The target is a bacterial cupin type-2 domain-containing protein.

Target sequence: MNPVNANIFKNIPDQLPEELIECIFKRDNIQIERIISQGHITPAGQWYDQDWDEWIMLLQGEATLLYEKDRQTFHLIAGDYLLIPAHTRHRVEWTPPGLHTIWLAAHLR

Starting minibinder: QLSEEEKKEFIKGAKKEYLEYMEEHGDEVFKKAGNAEVIGMLRYAKKFLSEKEANKVFADAIIEYFERKQ

Every structure here is a prediction, and every statement about binding is inferred from those models rather than measured.

The first candidate combines E51Y, K56E and F66R in the binder's third helix, and predicted affinity decreases. No reliable docked arrangement emerges. In the starting design, E51 rests against the target's A78, K56 against its N7 and F9, and F66 against its F25, I30, I32 and L108. Putting a charge among those last, hydrophobic residues looks costly, but the three substitutions cannot be separated. The start remains the incumbent.

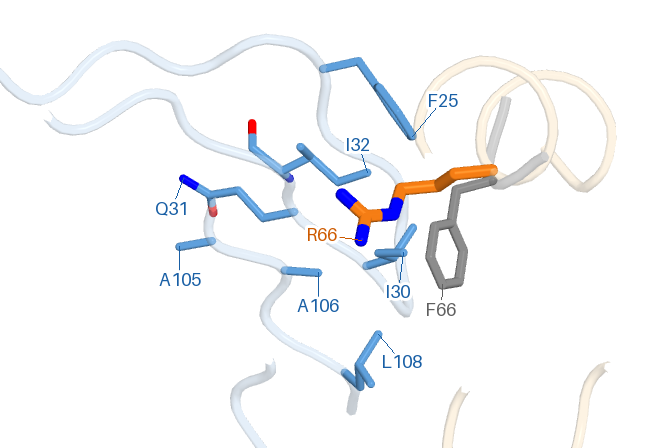
F66R overlaid on the earlier pose near target F25, I30, I32 and L108, with the old side chain gray, the new one orange and target residues blue. Here and below, any dashes link polar atoms that lie close in one sampled model; the discussion ignores those that don't recur across predictions.

A33N, in the loop after the binder's first helix, increases predicted affinity sharply. Alanine has no consistent partner, whereas asparagine lies against the target's L83 and hydrogen-bonds to its backbone. Binder V29 also gains a backbone hydrogen bond to target W55, although binder F58 loses touch with that tryptophan. The amide probably anchors the loop to an exposed strand edge. This becomes the incumbent.

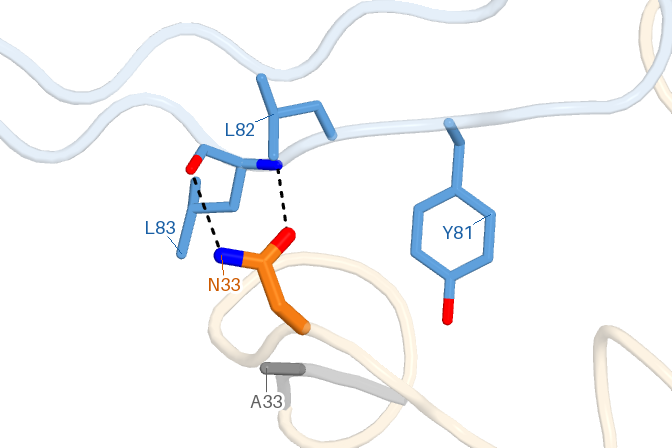
A33N beside target Y81, L82 and L83.

With F66Y, predicted affinity decreases steeply. The incumbent's phenylalanine touches target I30, I32 and L108; tyrosine keeps I30 and picks up F25 but leaves the other two. Binder V29 and N35 also lose their backbone hydrogen bonds. The added hydroxyl seems poorly tolerated in this greasy patch, and the incumbent stays.

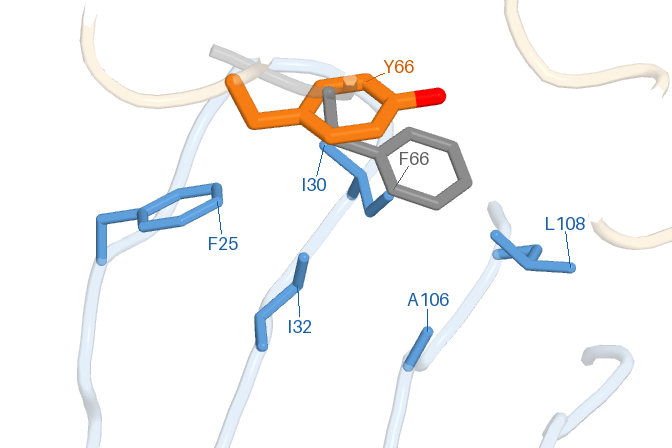
F66Y among target F25, I30, I32 and L108.

K56Q, in the third helix, brings a decrease in predicted affinity and is not kept. Glutamine trades lysine's contacts with target N7 and F9 for contact with I8 and a hydrogen bond to its backbone, while binder N55 slips off target M57. The new bond apparently does not repay those losses here.

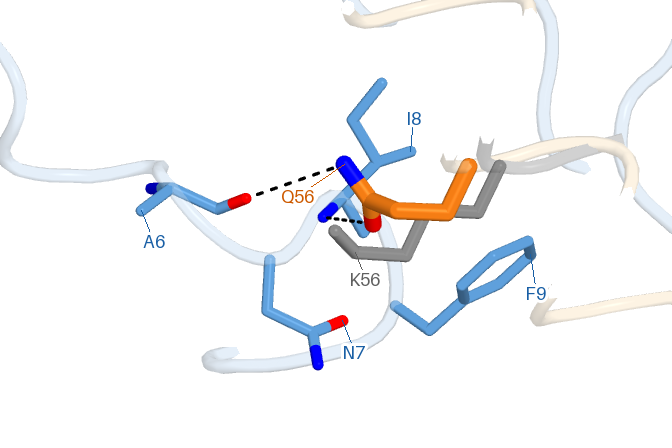
K56Q beside target N7, I8 and F9.

Near the end of that helix, E67I leaves predicted affinity essentially unchanged. Both side chains lie against the target's F25, which binder Q70 now reaches too. Glutamate's methylenes may already supply much of the nonpolar contact that isoleucine offers. The incumbent stands.

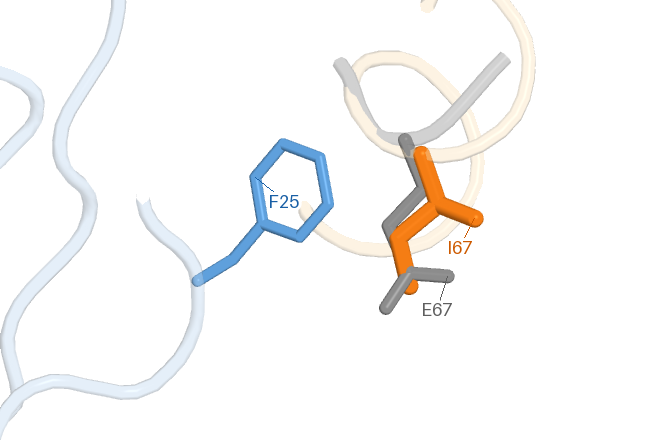
E67I next to target F25.

Predicted affinity decreases greatly with F66G, and the binder can no longer be placed with confidence. Glycine removes the ring that meets target I30, I32 and L108, and it is also a poor helix former. Either effect could contribute, and F66 is retained.

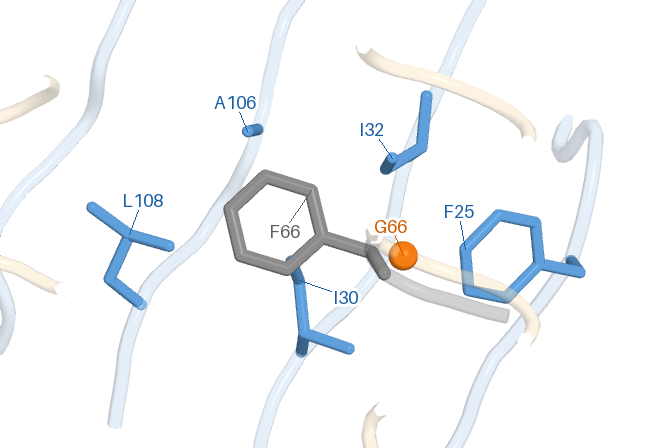
F66G facing target I30, I32 and L108.

N55L, in the third helix, increases predicted affinity. Asparagine touches target M57 and L59 and hydrogen-bonds to the L59 backbone. Leucine gives up that bond and M57, but spans the target's L59, A78 and G79. Nonpolar coverage seems worth more here than the hydrogen bond. The new incumbent carries A33N and N55L.

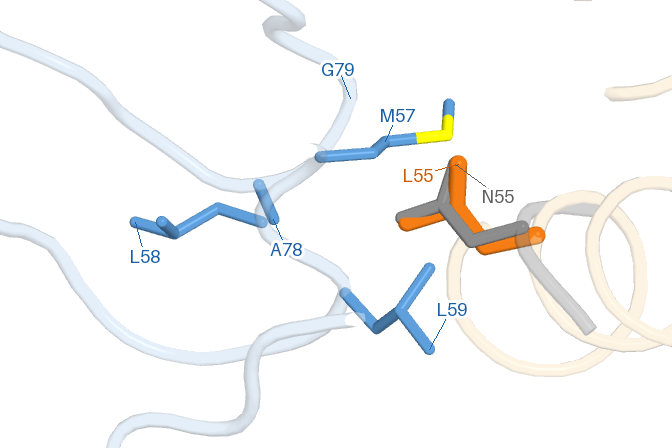
N55L with target M57, L59, A78 and G79.

On this background, F66Y again produces a large decrease in predicted affinity. Phenylalanine sits against target F25, I30, I32 and L108, while the tyrosine candidate has no dependable binding mode. That reinforces the inference that this site disfavors a polar group, and the incumbent holds.

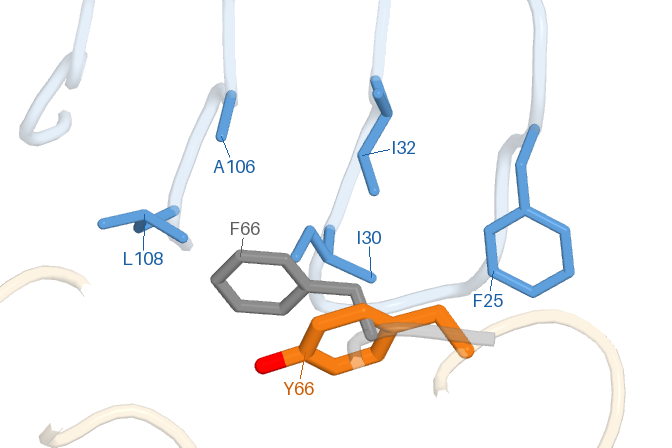
F66Y near target F25, I30, I32 and L108.

The next candidate carries F30V, E51W and K69I, and its predicted affinity decreases heavily, leaving the docking uncertain. In the incumbent, F30 of the first helix leans on target W55, E51 only grazes target A78, and K69 meets target I30. Losing the aromatic partner for W55 is one plausible cause, but nothing isolates it. None of the three is kept.

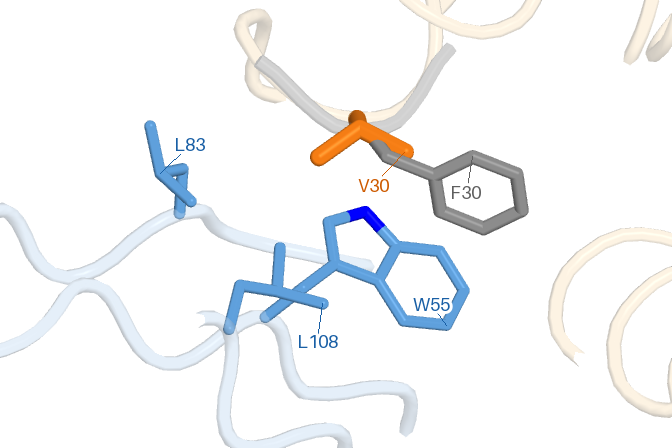
F30V with target W55, L83 and L108.

N35K, in the binder's loop, causes a steep decrease in predicted affinity and yields no trustworthy complex. N35 makes a backbone hydrogen bond to target Y81, which lysine could in principle preserve. Asparagine may instead be needed to shape the loop, since it tolerates backbone angles that most residues avoid. It stays.

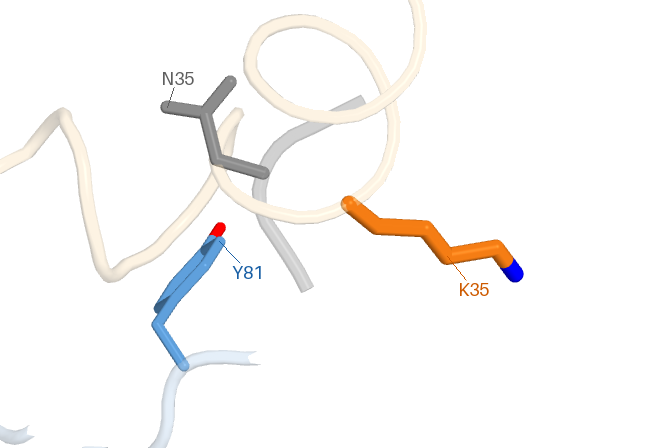
N35K overlaid on the earlier pose beside target Y81.

Predicted affinity also decreases markedly for A59I, in the middle of the third helix. Alanine touches target L59, and isoleucine reaches L104 as well. However, binder L55, K56 and I62 lose their respective contacts with target A78, F9 and L104. Isoleucine may be bulky enough to displace its neighbors, and the incumbent is unchanged.

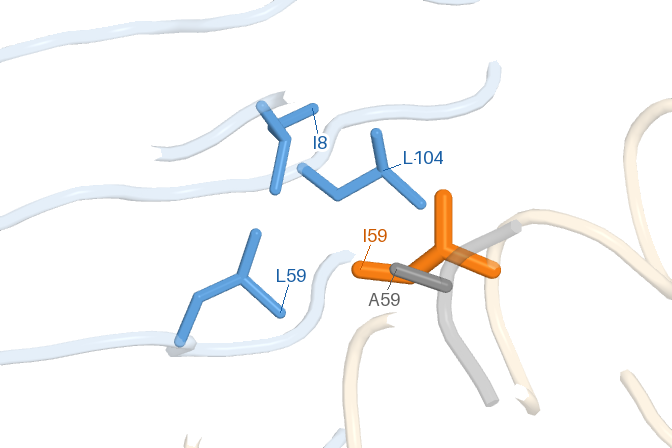
A59I among target I8, L59 and L104.

E64R, in the same helix, gives a large decrease in predicted affinity, with no convincing placement of the binder. E64 has no regular target partner, so the contacts do not explain this. The charge reversal might disturb the binder itself or its overall electrostatic match to the target. Glutamate is retained.

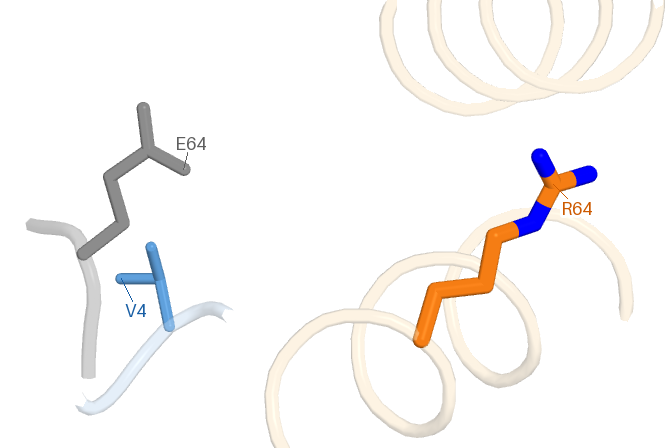
E64R overlaid on the earlier pose near target V4.

When K56Q, A59V and E67I are made together, predicted affinity increases. Q56 lets go of target F9, keeps N7, and both touches I8 and hydrogen-bonds to its backbone. V59 adds target L104 to L59, while I67 stays on target F25. Elsewhere, binder I63 gains target V4, though binder F66 loses F25. Valine may fill space without isoleucine's crowding, which would fit the earlier lack of benefit from K56Q or E67I alone. But A59V is not tested separately, so the credit belongs to the set. All three enter the incumbent.

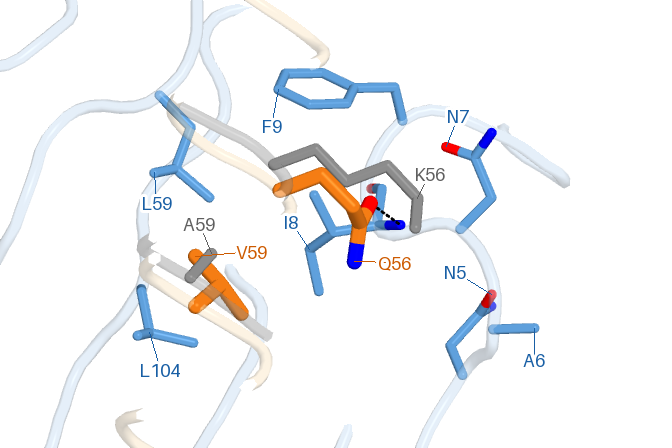
K56Q and A59V with target N7, I8, F9, L59 and L104.

The combination of V29I, V59I and I67N decreases predicted affinity. I29 keeps the backbone hydrogen bond to target W55 and adds nonpolar contact, I59 extends to target I8, and N67 stays on target F25 while hydrogen-bonding to R27. Yet binder I62, I63 and F66 lose target L104, I24 and I32, respectively. This resembles the earlier trouble with isoleucine at binder position 59, without proving it responsible. The incumbent stays.

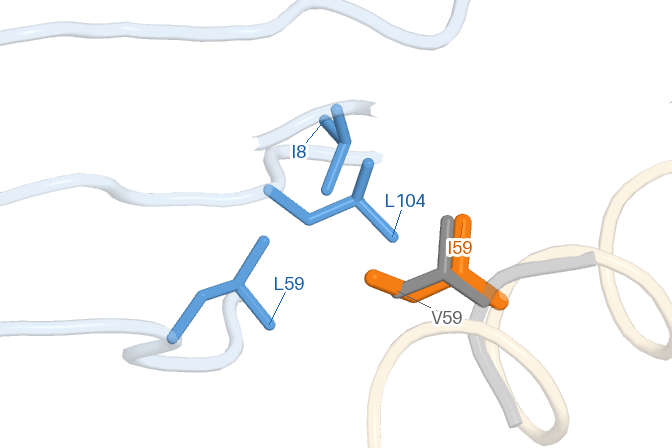
V59I among target I8, L59 and L104.

G34Y, F58Y and I62F together also decrease predicted affinity. In the loop, Y34 only brushes target Y81, as glycine does. In the third helix, Y58 adds target W55 to M57, and F62 adds target I32 and A106 to W55 and L104. Meanwhile, binder V29 loses its hydrogen bond and N33 no longer nestles against target L83. The extra bulk may unseat the loop, and the set is dropped.

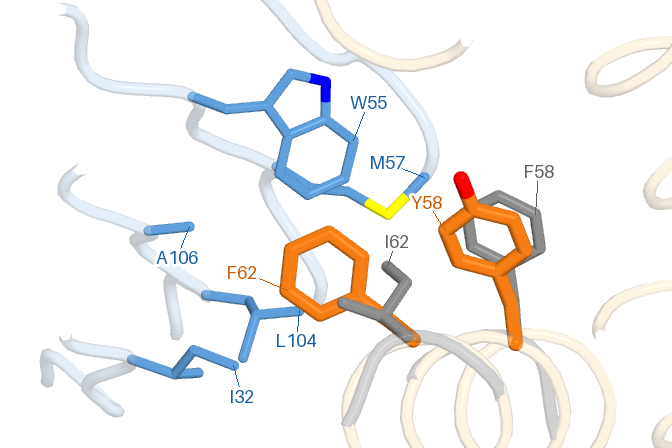
I62F and F58Y with target I32, W55, M57, L104 and A106.

For L55Q, the decrease in predicted affinity is large. Glutamine still touches target L59, and binder K31 even gains a salt bridge to target D53, so the contacts alone explain little. Since leucine also outperforms asparagine, this site probably prefers a hydrocarbon to an amide. L55 remains.

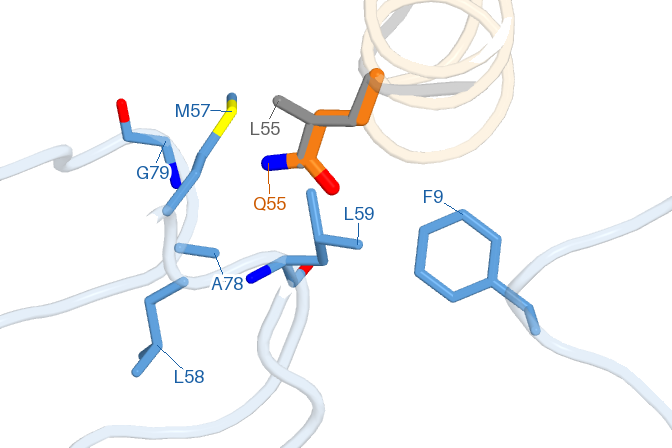
L55Q near target M57, L59, A78 and G79.

I63E, in the third helix, sharply decreases predicted affinity. Isoleucine fits against target V4 and I24, whereas glutamate loses V4 and scarcely reaches I24. A carboxylate is costly to strip of water and likely finds no compensation on this nonpolar surface. The incumbent keeps I63.

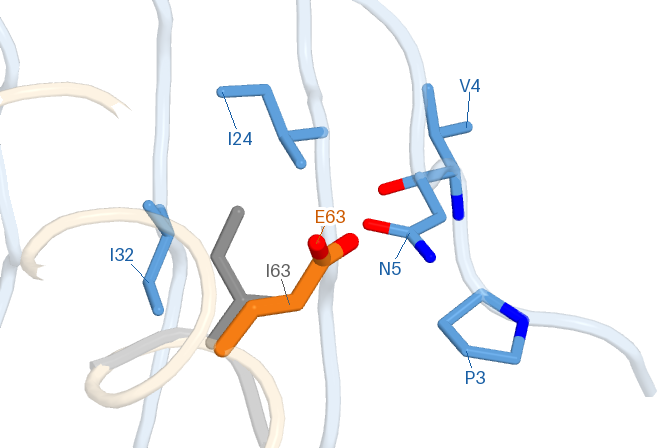
I63E beside target V4, I24 and I32.

Back in the loop, N33D decreases predicted affinity. Asparagine contacts target L82 and L83 and hydrogen-bonds to the L83 backbone; aspartate makes only glancing contact with L83. The shapes are nearly identical, but aspartate cannot donate a side-chain hydrogen bond, suggesting that the target presents a carbonyl here. N33 is kept.

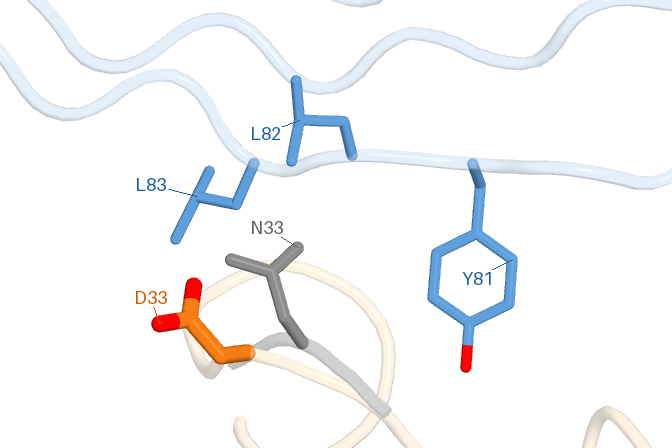
N33D beside target Y81, L82 and L83.

F58Y on its own makes no appreciable difference to predicted affinity, so the incumbent stands. Either ring rests on target M57, and the hydroxyl seems tolerated. That points to G34Y, I62F or the combination as the problem in the earlier triple. Binder V38 and I63 lose target Y81 and V4 here without evident cost, a caution against overreading any single lost contact.

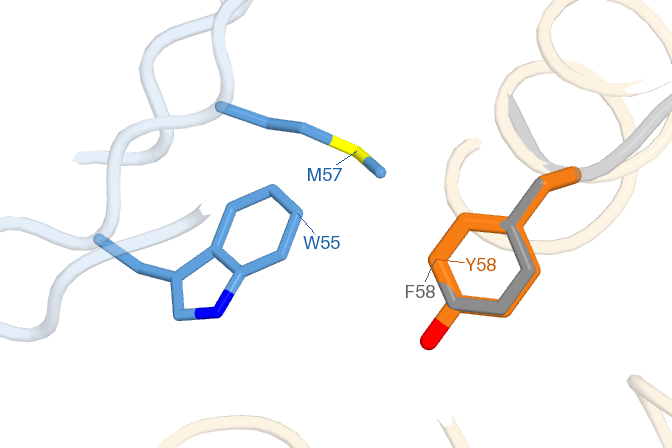
F58Y with target W55 and M57.

The best design overall carries A33N, N55L, K56Q, A59V and E67I. Its interface is confidently modelled, and its predicted affinity is far above that of the start.

Final sequence: QLSEEEKKEFIKGAKKEYLEYMEEHGDEVFKKNGNAEVIGMLRYAKKFLSEKEALQVFVDAIIEYFIRKQ

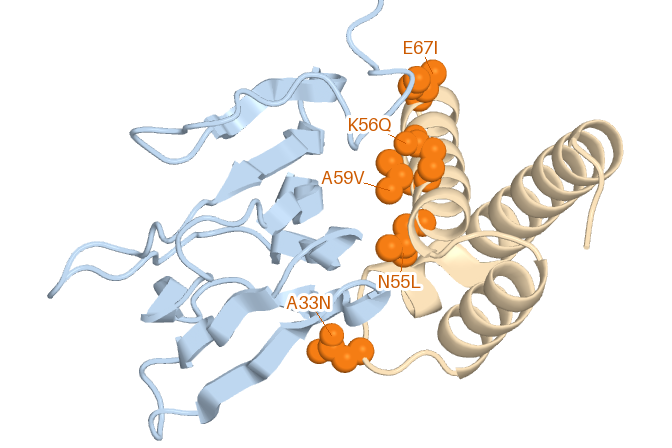
The final complex, with the target pale blue, the binder pale orange and side chains that differ from the start as orange spheres.

The predictions favor a binder that lays a hydrophobic helix face across the target's strands and secures a loop beside target Y81 to L83. On the helix, they favor leucine at binder position 55 against target L59, isoleucine at 63 against target I24, and phenylalanine at 66 against target I30, I32 and L108. Binder F30 and I62 cover target W55, though neither is tested alone. Valine at 59 is favored in company with Q56 and I67, while positions 58 and 67 tolerate the swaps tried singly. In the loop, the models prefer asparagine at both 33 and 35, with hydrogen bonds to target L83 and Y81.

They argue against amides at binder position 55, isoleucine at 59, glutamate at 63, tyrosine or glycine at 66, aspartate at 33, lysine at 35 and arginine at 64. Extra contacts from a larger side chain bring no predicted benefit in the candidates where its neighbors lose their own.